# Reshaping a nanobody against a bacterial PIN-family protein

The target, a putative PIN-family toxin from a bacterial toxin-antitoxin system: MSADRPKIRAVFDCMVFLQGAARRESPAGACLLLVELEAVELYLSKEIIAEVRDVLTRPRVKQKFPALTEQLVDRFLAVLEKRAVLIPNVPRVFTYERDLKDEPYINLAIAAGASYLVSRDSDILDLRTPSRPDCDRLRNCAPRLQIVDPVAFLVELRRSEQSRY

The starting nanobody, numbered sequentially along its chain: QVQLQESGGGLVQAGGSLRLSCAASGSDVDISLAGWYRQAPGKEREFVAAIFRNGFALYADSVKGRFTISRDNAKNTVYLQMNSLKPEDTAVYYCAVLVLGRDIRSYWGQGTQVTVSS

Backbone model:
Amino acid sequence: MSADRPKIRAVFDCMVFLQGAARRESPAGACLLLVELEAVELYLSKEIIAEVRDVLTRPRVKQKFPALTEQLVDRFLAVLEKRAVLIPNVPRVFTYERDLKDEPYINLAIAAGASYLVSRDSDILDLRTPSRPDCDRLRNCAPRLQIVDPVAFLVELRRSEQSRY
Amino acid sequence: QVQLQESGGGLVQAGGSLRLSCAASGSDVDISLAGWYRQAPGKEREFVAAIFRNGFALYADSVKGRFTISRDNAKNTVYLQMNSLKPEDTAVYYCAVLVLGRDIRSYWGQGTQVTVSS
């Protein structure tokens, strides 16, 4: 599926997938709607697919969100895999010792040349803080990558509509 | 608080036309992005078309040239004009909208059946 205009290129962290799957009317659910409607080009890796599946099937998650059955999670991920661009080999060019579990999302965003990494995770969002050495290292790897939470991402879509979309 | 009412589905012969409507009602409705997807029995759901507030539209390759998405912002309604219908267009068609008012919300319709007979 192609359009005359480039799509917004994005990576979502695991909590965006969890909250979007569990609560469709949330800001995370709206981010997933943008993917479903082809307004956003979502990138995935095998590592991220595996982590999202693991997290969505954890007993504590099932207890909190009983509707997230294995069948629903399988269907959810199958739809995402169909819609997203899979990057098969993601180099580890950015290290983030503070939070090793977030490295795959950051490195995917670098490899994909994504414009946005959408996250509610405080460790990921802290990479926006200019006084931190990790922020400087990330800018060297991905000078145009913007790290935003889901609400900020949706506001950016509104601004993009008014200018170019 | 926002409700979607889909209409315009039904049975039509191949080569015919249908116009689907998706009307949003409620307070402070300001549709930013809206679209249609469809699901035939035993198949995965499929993107059909999407439209931004400024009228920019995206289409699946399978419907490009035959389907036209449009919107009437004054009526908070999104339309899908389906021309040159084929049996493979038979599906339940769902609308979905993103509202960017004071709160950011997405809403999903319950679906309307389109059946195209040969």

The site is largely helical. The target offers a nonpolar patch of Ala30, Leu33, Leu34, Leu37, Val151 and Leu154, bordered by charged residues such as Arg5, Arg24, Glu36, Arg158 and Glu161. The binder meets it with its three CDR loops and part of its framework.

All structures and binding effects here are predicted by computation, not measured in a laboratory. Every swap is in the binder, and each mutant is built on and compared with the current lead, initially the starting nanobody.

## 1. What do Phe52 to Trp and Leu100 to Phe do?

Result: The mutant is predicted to boost binding greatly and becomes the current lead. In CDR2, Trp52 keeps the contact with target Glu161 and adds Ala39. In CDR3, Phe100 reaches beyond target Arg158 to Leu154 and Val155. The larger rings probably bury enough surface to outweigh the lost salt bridge between binder Arg53 and target Glu161, though their shares cannot be separated.

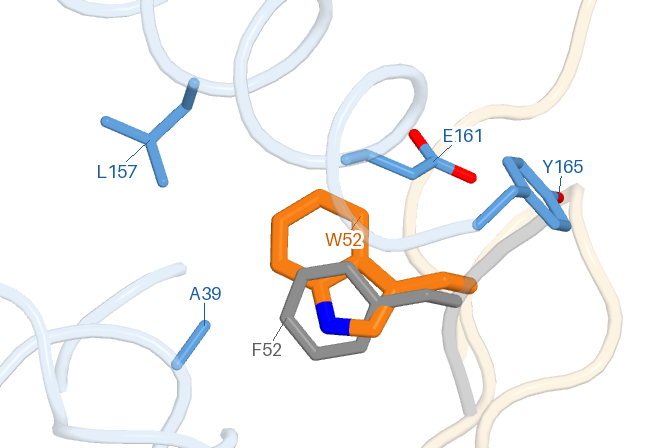
Phe52 to Trp near target Ala39, Leu157 and Glu161, with the old side chain gray, the new one orange and target residues blue. Dashes in these pictures mark polar contacts in a single prediction; the discussion ignores those that don't recur across predictions.

## 2. How do Phe56 to Ser and Leu58 to Asn fare?

Result: The calculation favors this CDR2 pair, which is carried forward. Position 56 trades contact with target Arg5 for a hydrogen bond to Arg164. Leu58 only grazed the target, whereas Asn58 meets target Asp4 and Arg5 and hydrogen-bonds to the Arg5 backbone. Binder Lys64 and Arg105 gain salt bridges to target Asp4 and Glu25. Small polar groups may suit this charged rim.

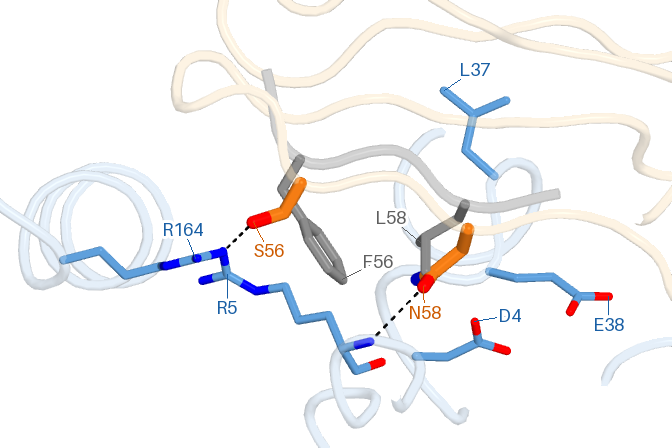
Leu58 to Asn and Phe56 to Ser, with target Asp4, Arg5 and Arg164.

## 3. What follows from Leu33 to Val and Trp52 to Tyr?

Result: The prediction is about level, so the current lead stays. Binder Val33, in CDR1, retains target Leu34 and Leu37, adds Leu157 and makes a backbone hydrogen bond to Glu161. Tyr52 loses target Leu157 but keeps Arg5, Ala39 and Glu161. One swap may compensate for the other.

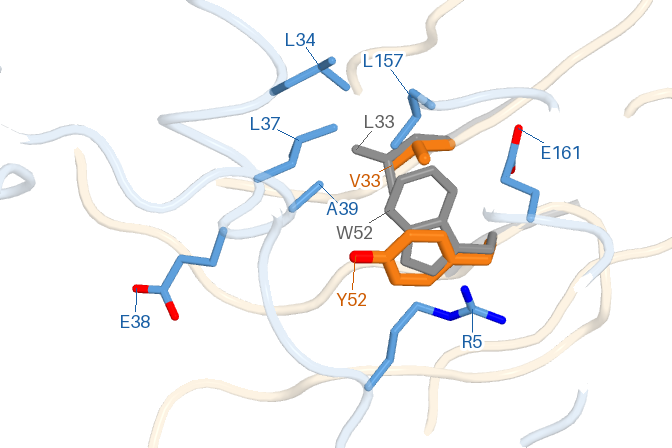
Trp52 to Tyr and Leu33 to Val among target Arg5, Leu37, Leu157 and Glu161.

## 4. What about Ser32 to Val, Trp52 to Asn and Ser56 to Glu?

Result: This mutant underperforms badly in silico and is dropped. Val32 exchanges a hydrogen bond to target Glu161 for contact with Arg158. Asn52 hydrogen-bonds to Glu161 but gives up target Arg5, Ala39 and Leu157. Glu56 pairs with target Arg5 and Arg164, yet sits near the like-charged Glu161. Losing the ring and adding repulsion could both contribute.

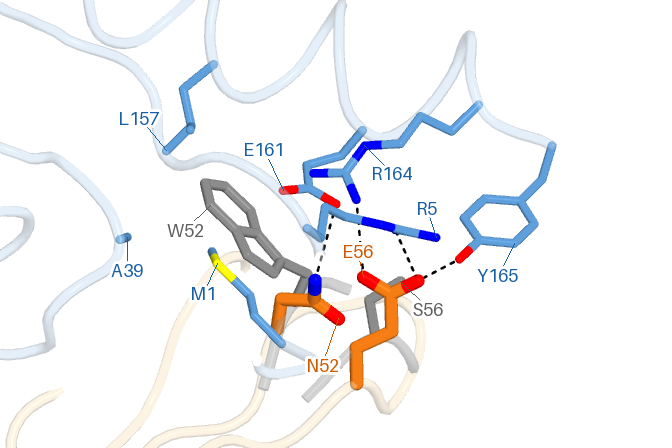
Trp52 to Asn and Ser56 to Glu beside target Arg5, Glu161 and Arg164.

## 5. How does the binder take Ala50 to Thr and Phe100 to Tyr?

Result: The swaps are predicted to diminish binding and are not kept. Ala50, in CDR2, only brushed target Leu37, while Thr50 hydrogen-bonds to its backbone. Tyr100 bonds to the backbone of target Leu154 but loses Val155. The new bonds may not repay the cost of pulling hydroxyl groups out of water.

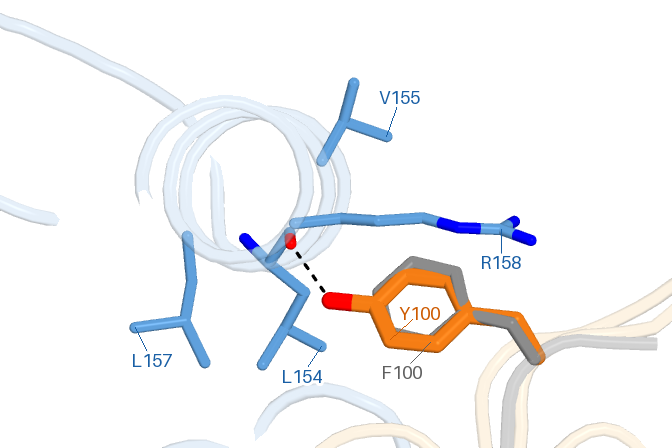
Phe100 to Tyr against target Leu154, Val155 and Arg158.

## 6. What comes of Ser32 to Leu, Asn54 to Ser and Ser106 to Ala?

Result: The trio comes out ahead in the prediction and becomes the current lead. Leu32 replaces a hydrogen bond to target Glu161 with packing against Leu157, Arg158 and Glu161, plausibly using the charged residues' hydrocarbon stems. Ser54 still hydrogen-bonds to Glu161 and touches target Tyr165. Ala106 keeps target Glu25, Ala30 and Leu33 but loses its hydrogen bond to the Arg24 backbone, which binder Trp108 takes over.

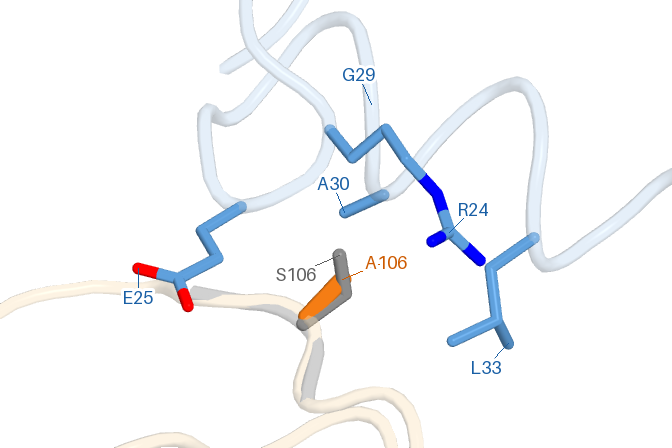
Ser106 to Ala near target Arg24, Glu25, Ala30 and Leu33.

## 7. Where do Ser56 to Tyr and Leu98 to Tyr lead?

Result: The calculation strongly disfavors the pair, and it is discarded. Both positions had only marginal contact in the current lead. Tyr56 now lies along target Ala3, Asp4 and Arg5, while Tyr98, in CDR3, presses against target Ala30, Leu33, Leu34 and Leu154. Meanwhile binder Asp30, Tyr37 and Arg45 lose contacts, so the added bulk may displace the nanobody.

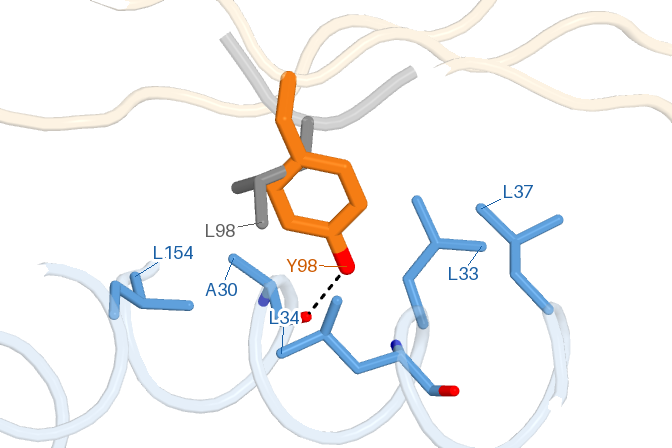
Leu98 to Tyr among target Ala30, Leu33, Leu34 and Leu154.

## 8. What is the effect of Asn58 to His and Ala96 to Ile?

Result: Predicted binding hardly moves, and the current lead stands. Asn58 by now only skims target Asp4 and Arg5, while His58 hydrogen-bonds to the backbones of target Leu37 and Glu38. In CDR3, Ile96 extends from target Leu33 to Glu36 and Leu37. The contacts do not explain why these additions bring no gain.

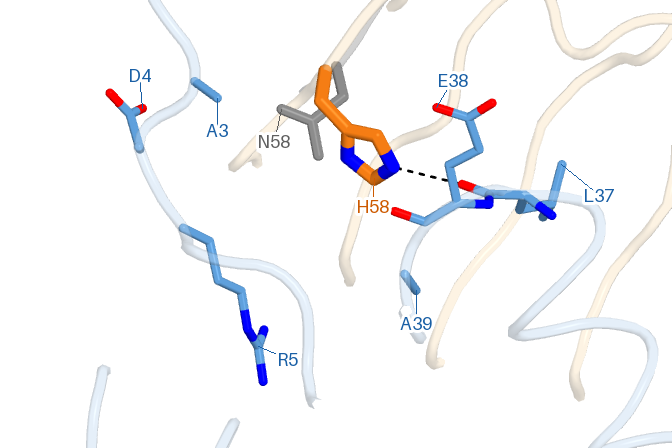
Asn58 to His near target Asp4, Arg5, Leu37 and Glu38.

## 9. What happens with Leu33 to Pro and Tyr107 to Thr?

Result: The mutant falls far behind in the prediction and is set aside. Binder position 33 shifts from target Leu37 to Leu34, and Thr107, in CDR3, loses a faint contact with target Leu33. Binder Arg45 and Phe100 also lose packing. Proline restricts the backbone and may distort CDR1, though the other swap could contribute.

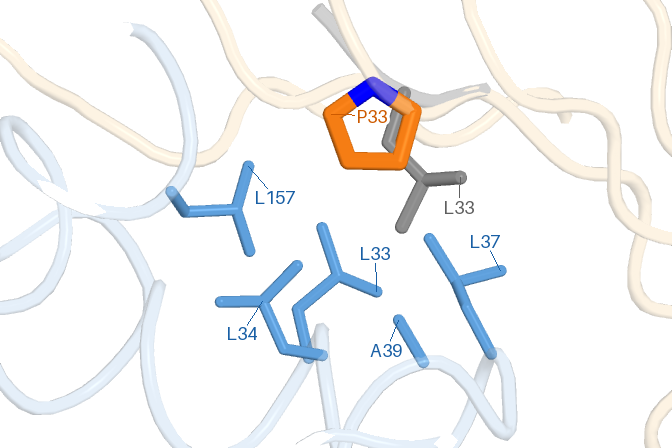
Binder Leu33 to Pro beside target Leu34 and Leu37.

## 10. How do Asp30 to Glu, Ile31 to Val and Ala106 to Ser compare?

Result: The calculation finds little difference, so none is adopted. In CDR1, Glu30 preserves the salt bridge to target Arg158, and position 31 has no lasting contact either way. Ser106 reclaims the hydrogen bond to the target Arg24 backbone as binder Trp108 loses it, apparently an even exchange.

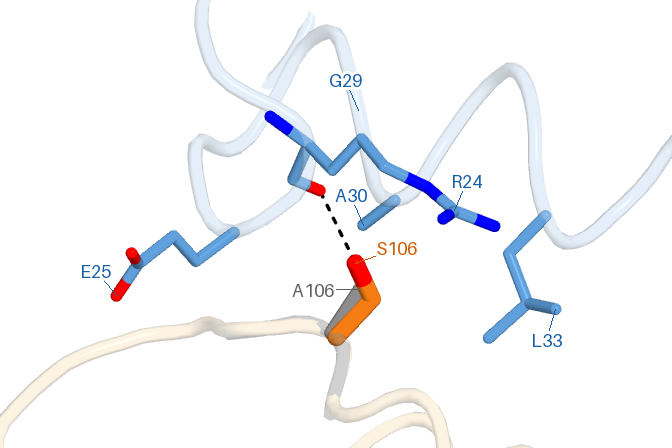
Ala106 to Ser with target Arg24, Glu25 and Ala30.

## 11. What do Gly35 to Glu and Trp52 to Val bring?

Result: The mutant severely underperforms in silico and is dropped. No reliable binding arrangement emerges, so its contacts are unknown. Gly35, in CDR1, lay just beside target Leu37, where a charged side chain might fit poorly. Valine is probably too short to span target Arg5, Ala39 and Glu161 as Trp52 did.

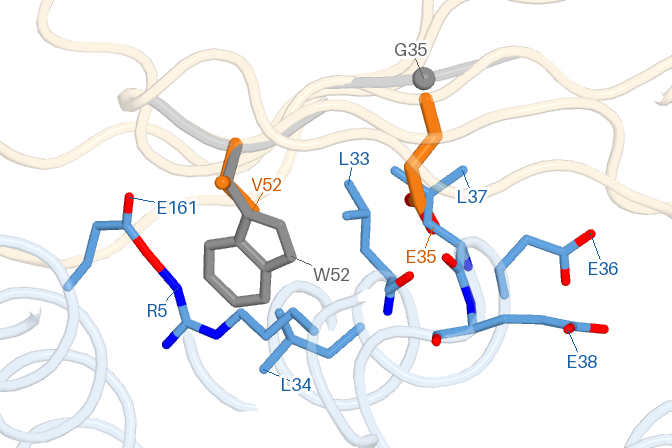
Trp52 to Val and Gly35 to Glu, laid onto the earlier design's pose near target Arg5, Leu37 and Glu161.

## 12. How do Ser54 to Lys and Val97 to Ala turn out?

Result: They tie with the current lead in the prediction and are not retained. Lys54 keeps a backbone hydrogen bond to target Glu161 and bonds to the backbones of Gln162 and Arg164, but leaves Tyr165. Position 97, in CDR3, only grazes target Leu33 before and after. Both positions seem accommodating.

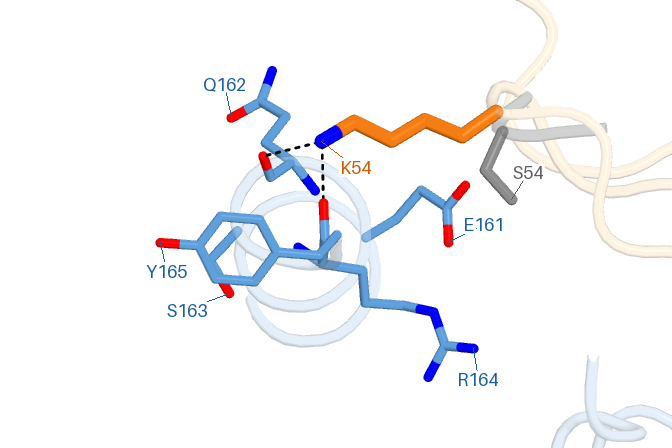
Ser54 to Lys along target Glu161, Gln162, Arg164 and Tyr165.

## 13. What changes with Trp52 to Gln and Ala96 to Gln?

Result: Binding is predicted to diminish sharply, and the current lead remains. Gln52 keeps target Ala39 and Glu161 but loses Arg5. Gln96 still meets target Leu33, placing a polar amide by a nonpolar side chain. Binder Arg45 also loses its salt bridge to target Glu36. Either swap could be responsible.

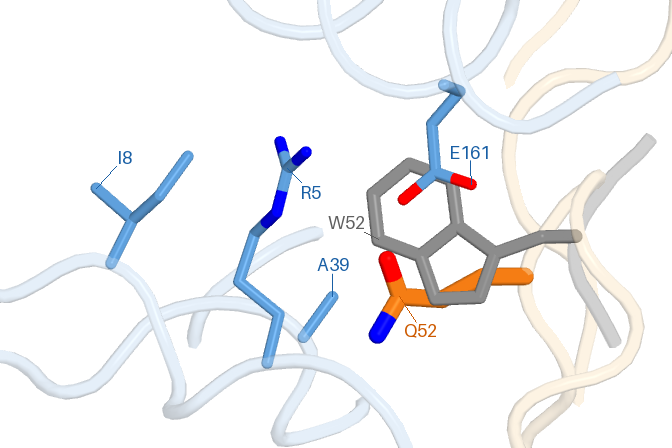
Trp52 to Gln near target Arg5, Ala39 and Glu161.

## 14. What do Asp30 to Gln and Trp52 to Tyr produce?

Result: This mutant is disfavored by the calculation and not kept. Neutral Gln30 loses the salt bridge to target Arg158 and finds no lasting replacement. Tyr52 keeps the main partners of Trp52, but binder Phe100 slips off target Leu154 and Val155. Tyr52 was tolerated in mutant 3, which casts suspicion on Gln30 without isolating it.

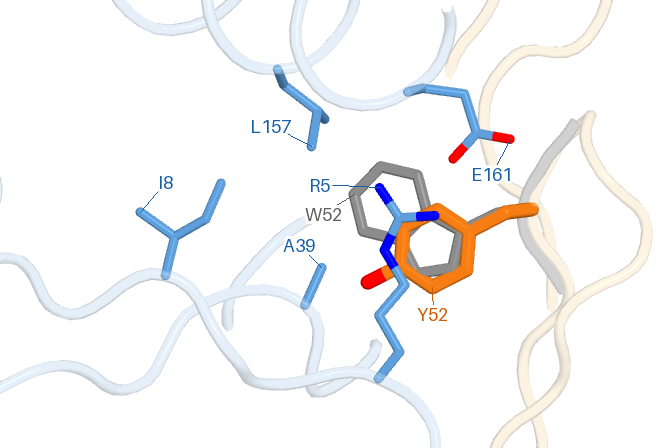
Trp52 to Tyr among target Arg5, Ala39 and Glu161.

## 15. How does Asp30 to Glu combine with Ser56 to Asn?

Result: The pair performs about equally in silico, leaving the current lead in place. Glu30 maintains the salt bridge to target Arg158, and Asn56, like serine, only skirts target Tyr165. Both swaps conserve the local chemistry.

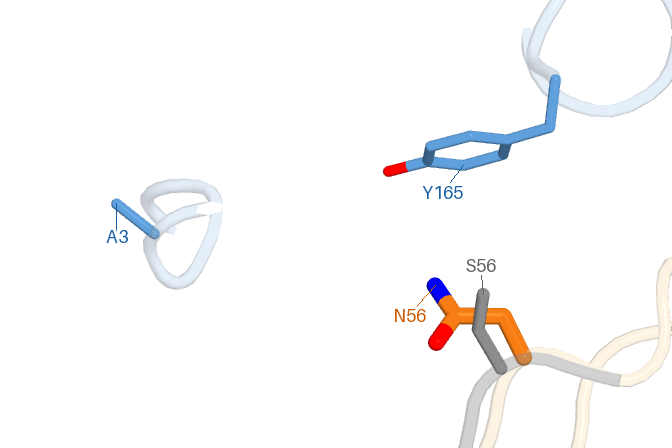
Ser56 to Asn near target Ala3 and Tyr165.

## 16. What about Asp30 to Phe with Ile104 to Ala?

Result: Predicted binding is essentially unchanged, and neither swap is adopted. Phe30 rests against target Arg158 instead of forming a salt bridge, suggesting that packing can substitute for charge there. Ala104, in CDR3, still reaches target Leu154 despite its smaller size.

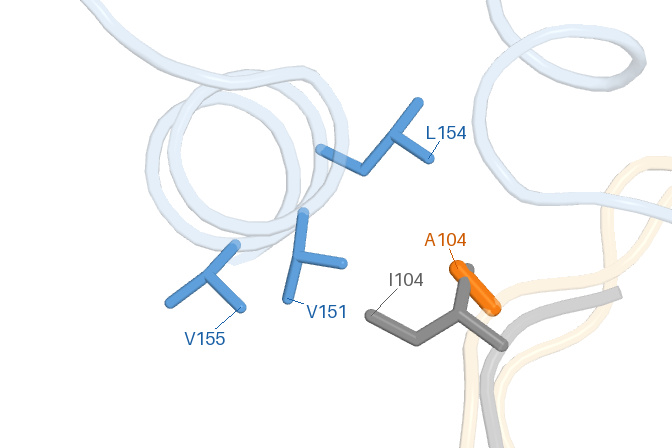
Ile104 to Ala beside target Val151, Leu154 and Val155.

## 17. What follows from Leu98 to Phe and Ile104 to Tyr?

Result: The mutant comes out behind in the prediction and is discarded. Phe98 replaces glancing contacts with packing against target Ala30, Leu154 and Leu157, and Tyr104 spreads from Leu154 to Val151 and Val155. However, binder Phe100 loses Leu154 and Val155, and Ala106 loses its backbone hydrogen bond to target Glu25. The new rings may crowd out existing CDR3 contacts.

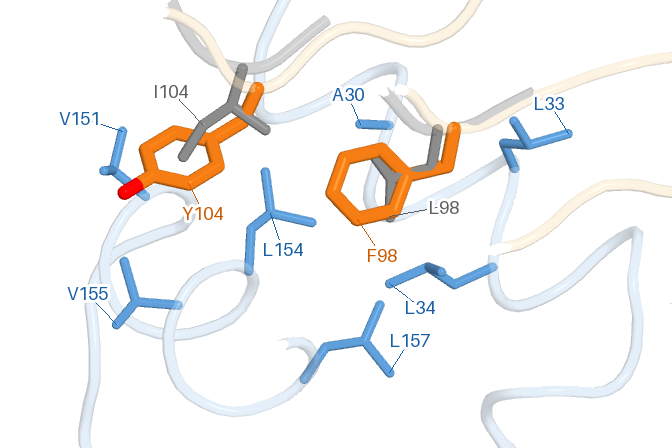
Ile104 to Tyr and Leu98 to Phe around target Ala30, Val151, Leu154 and Val155.

## The final design

Mutant 6 is the best overall, with a confidently modelled interface and predicted binding far better than the start. It carries Ser32 to Leu, Phe52 to Trp, Asn54 to Ser, Phe56 to Ser, Leu58 to Asn, Leu100 to Phe and Ser106 to Ala.

Its sequence: QVQLQESGGGLVQAGGSLRLSCAASGSDVDILLAGWYRQAPGKEREFVAAIWRSGSANYADSVKGRFTISRDNAKNTVYLQMNSLKPEDTAVYYCAVLVFGRDIRAYWGQGTQVTVSS

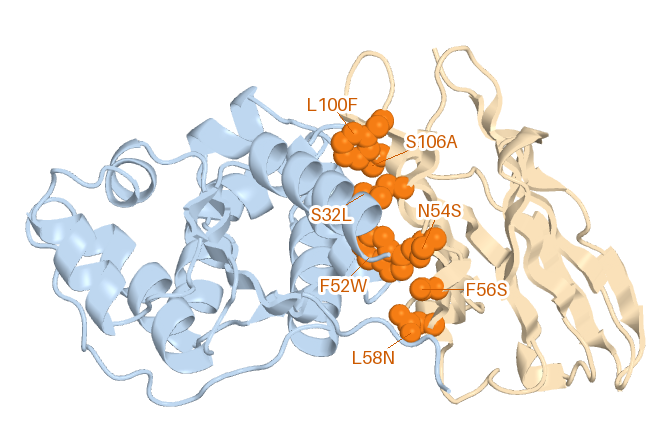
The final complex, with the target pale blue, the binder pale orange and side chains that differ from the start as orange spheres.

## What does this target want from a binder?

The swaps came in groups, so preferences at single positions are inferences. The predictions favor a large aromatic at binder position 52, preferably Trp, across target Arg5, Ala39 and Glu161. They also favor Phe100 against target Leu154, Val155 and Arg158, with Leu32 along the same helix.

Binder Leu33, Phe47, Ala96, Ala106 and Trp108 cover the target's nonpolar patch around Ala30, Leu33 and Leu37. At the rim, small polar residues suit binder positions 54, 56 and 58, though Lys54 and His58 appear tolerated. Binder Arg45 and Arg105 pair with target Glu36 and Glu25, while position 30 meets target Arg158 with either an acid or a ring.

The predictions argue against nonaromatic residues at binder position 52 and rings at 98. Pro33, Glu35, Gln96 and Tyr100 also warrant caution, as each appears only in a disfavored mutant. Above all, the calculations discourage adding contacts at the expense of those already holding the interface together.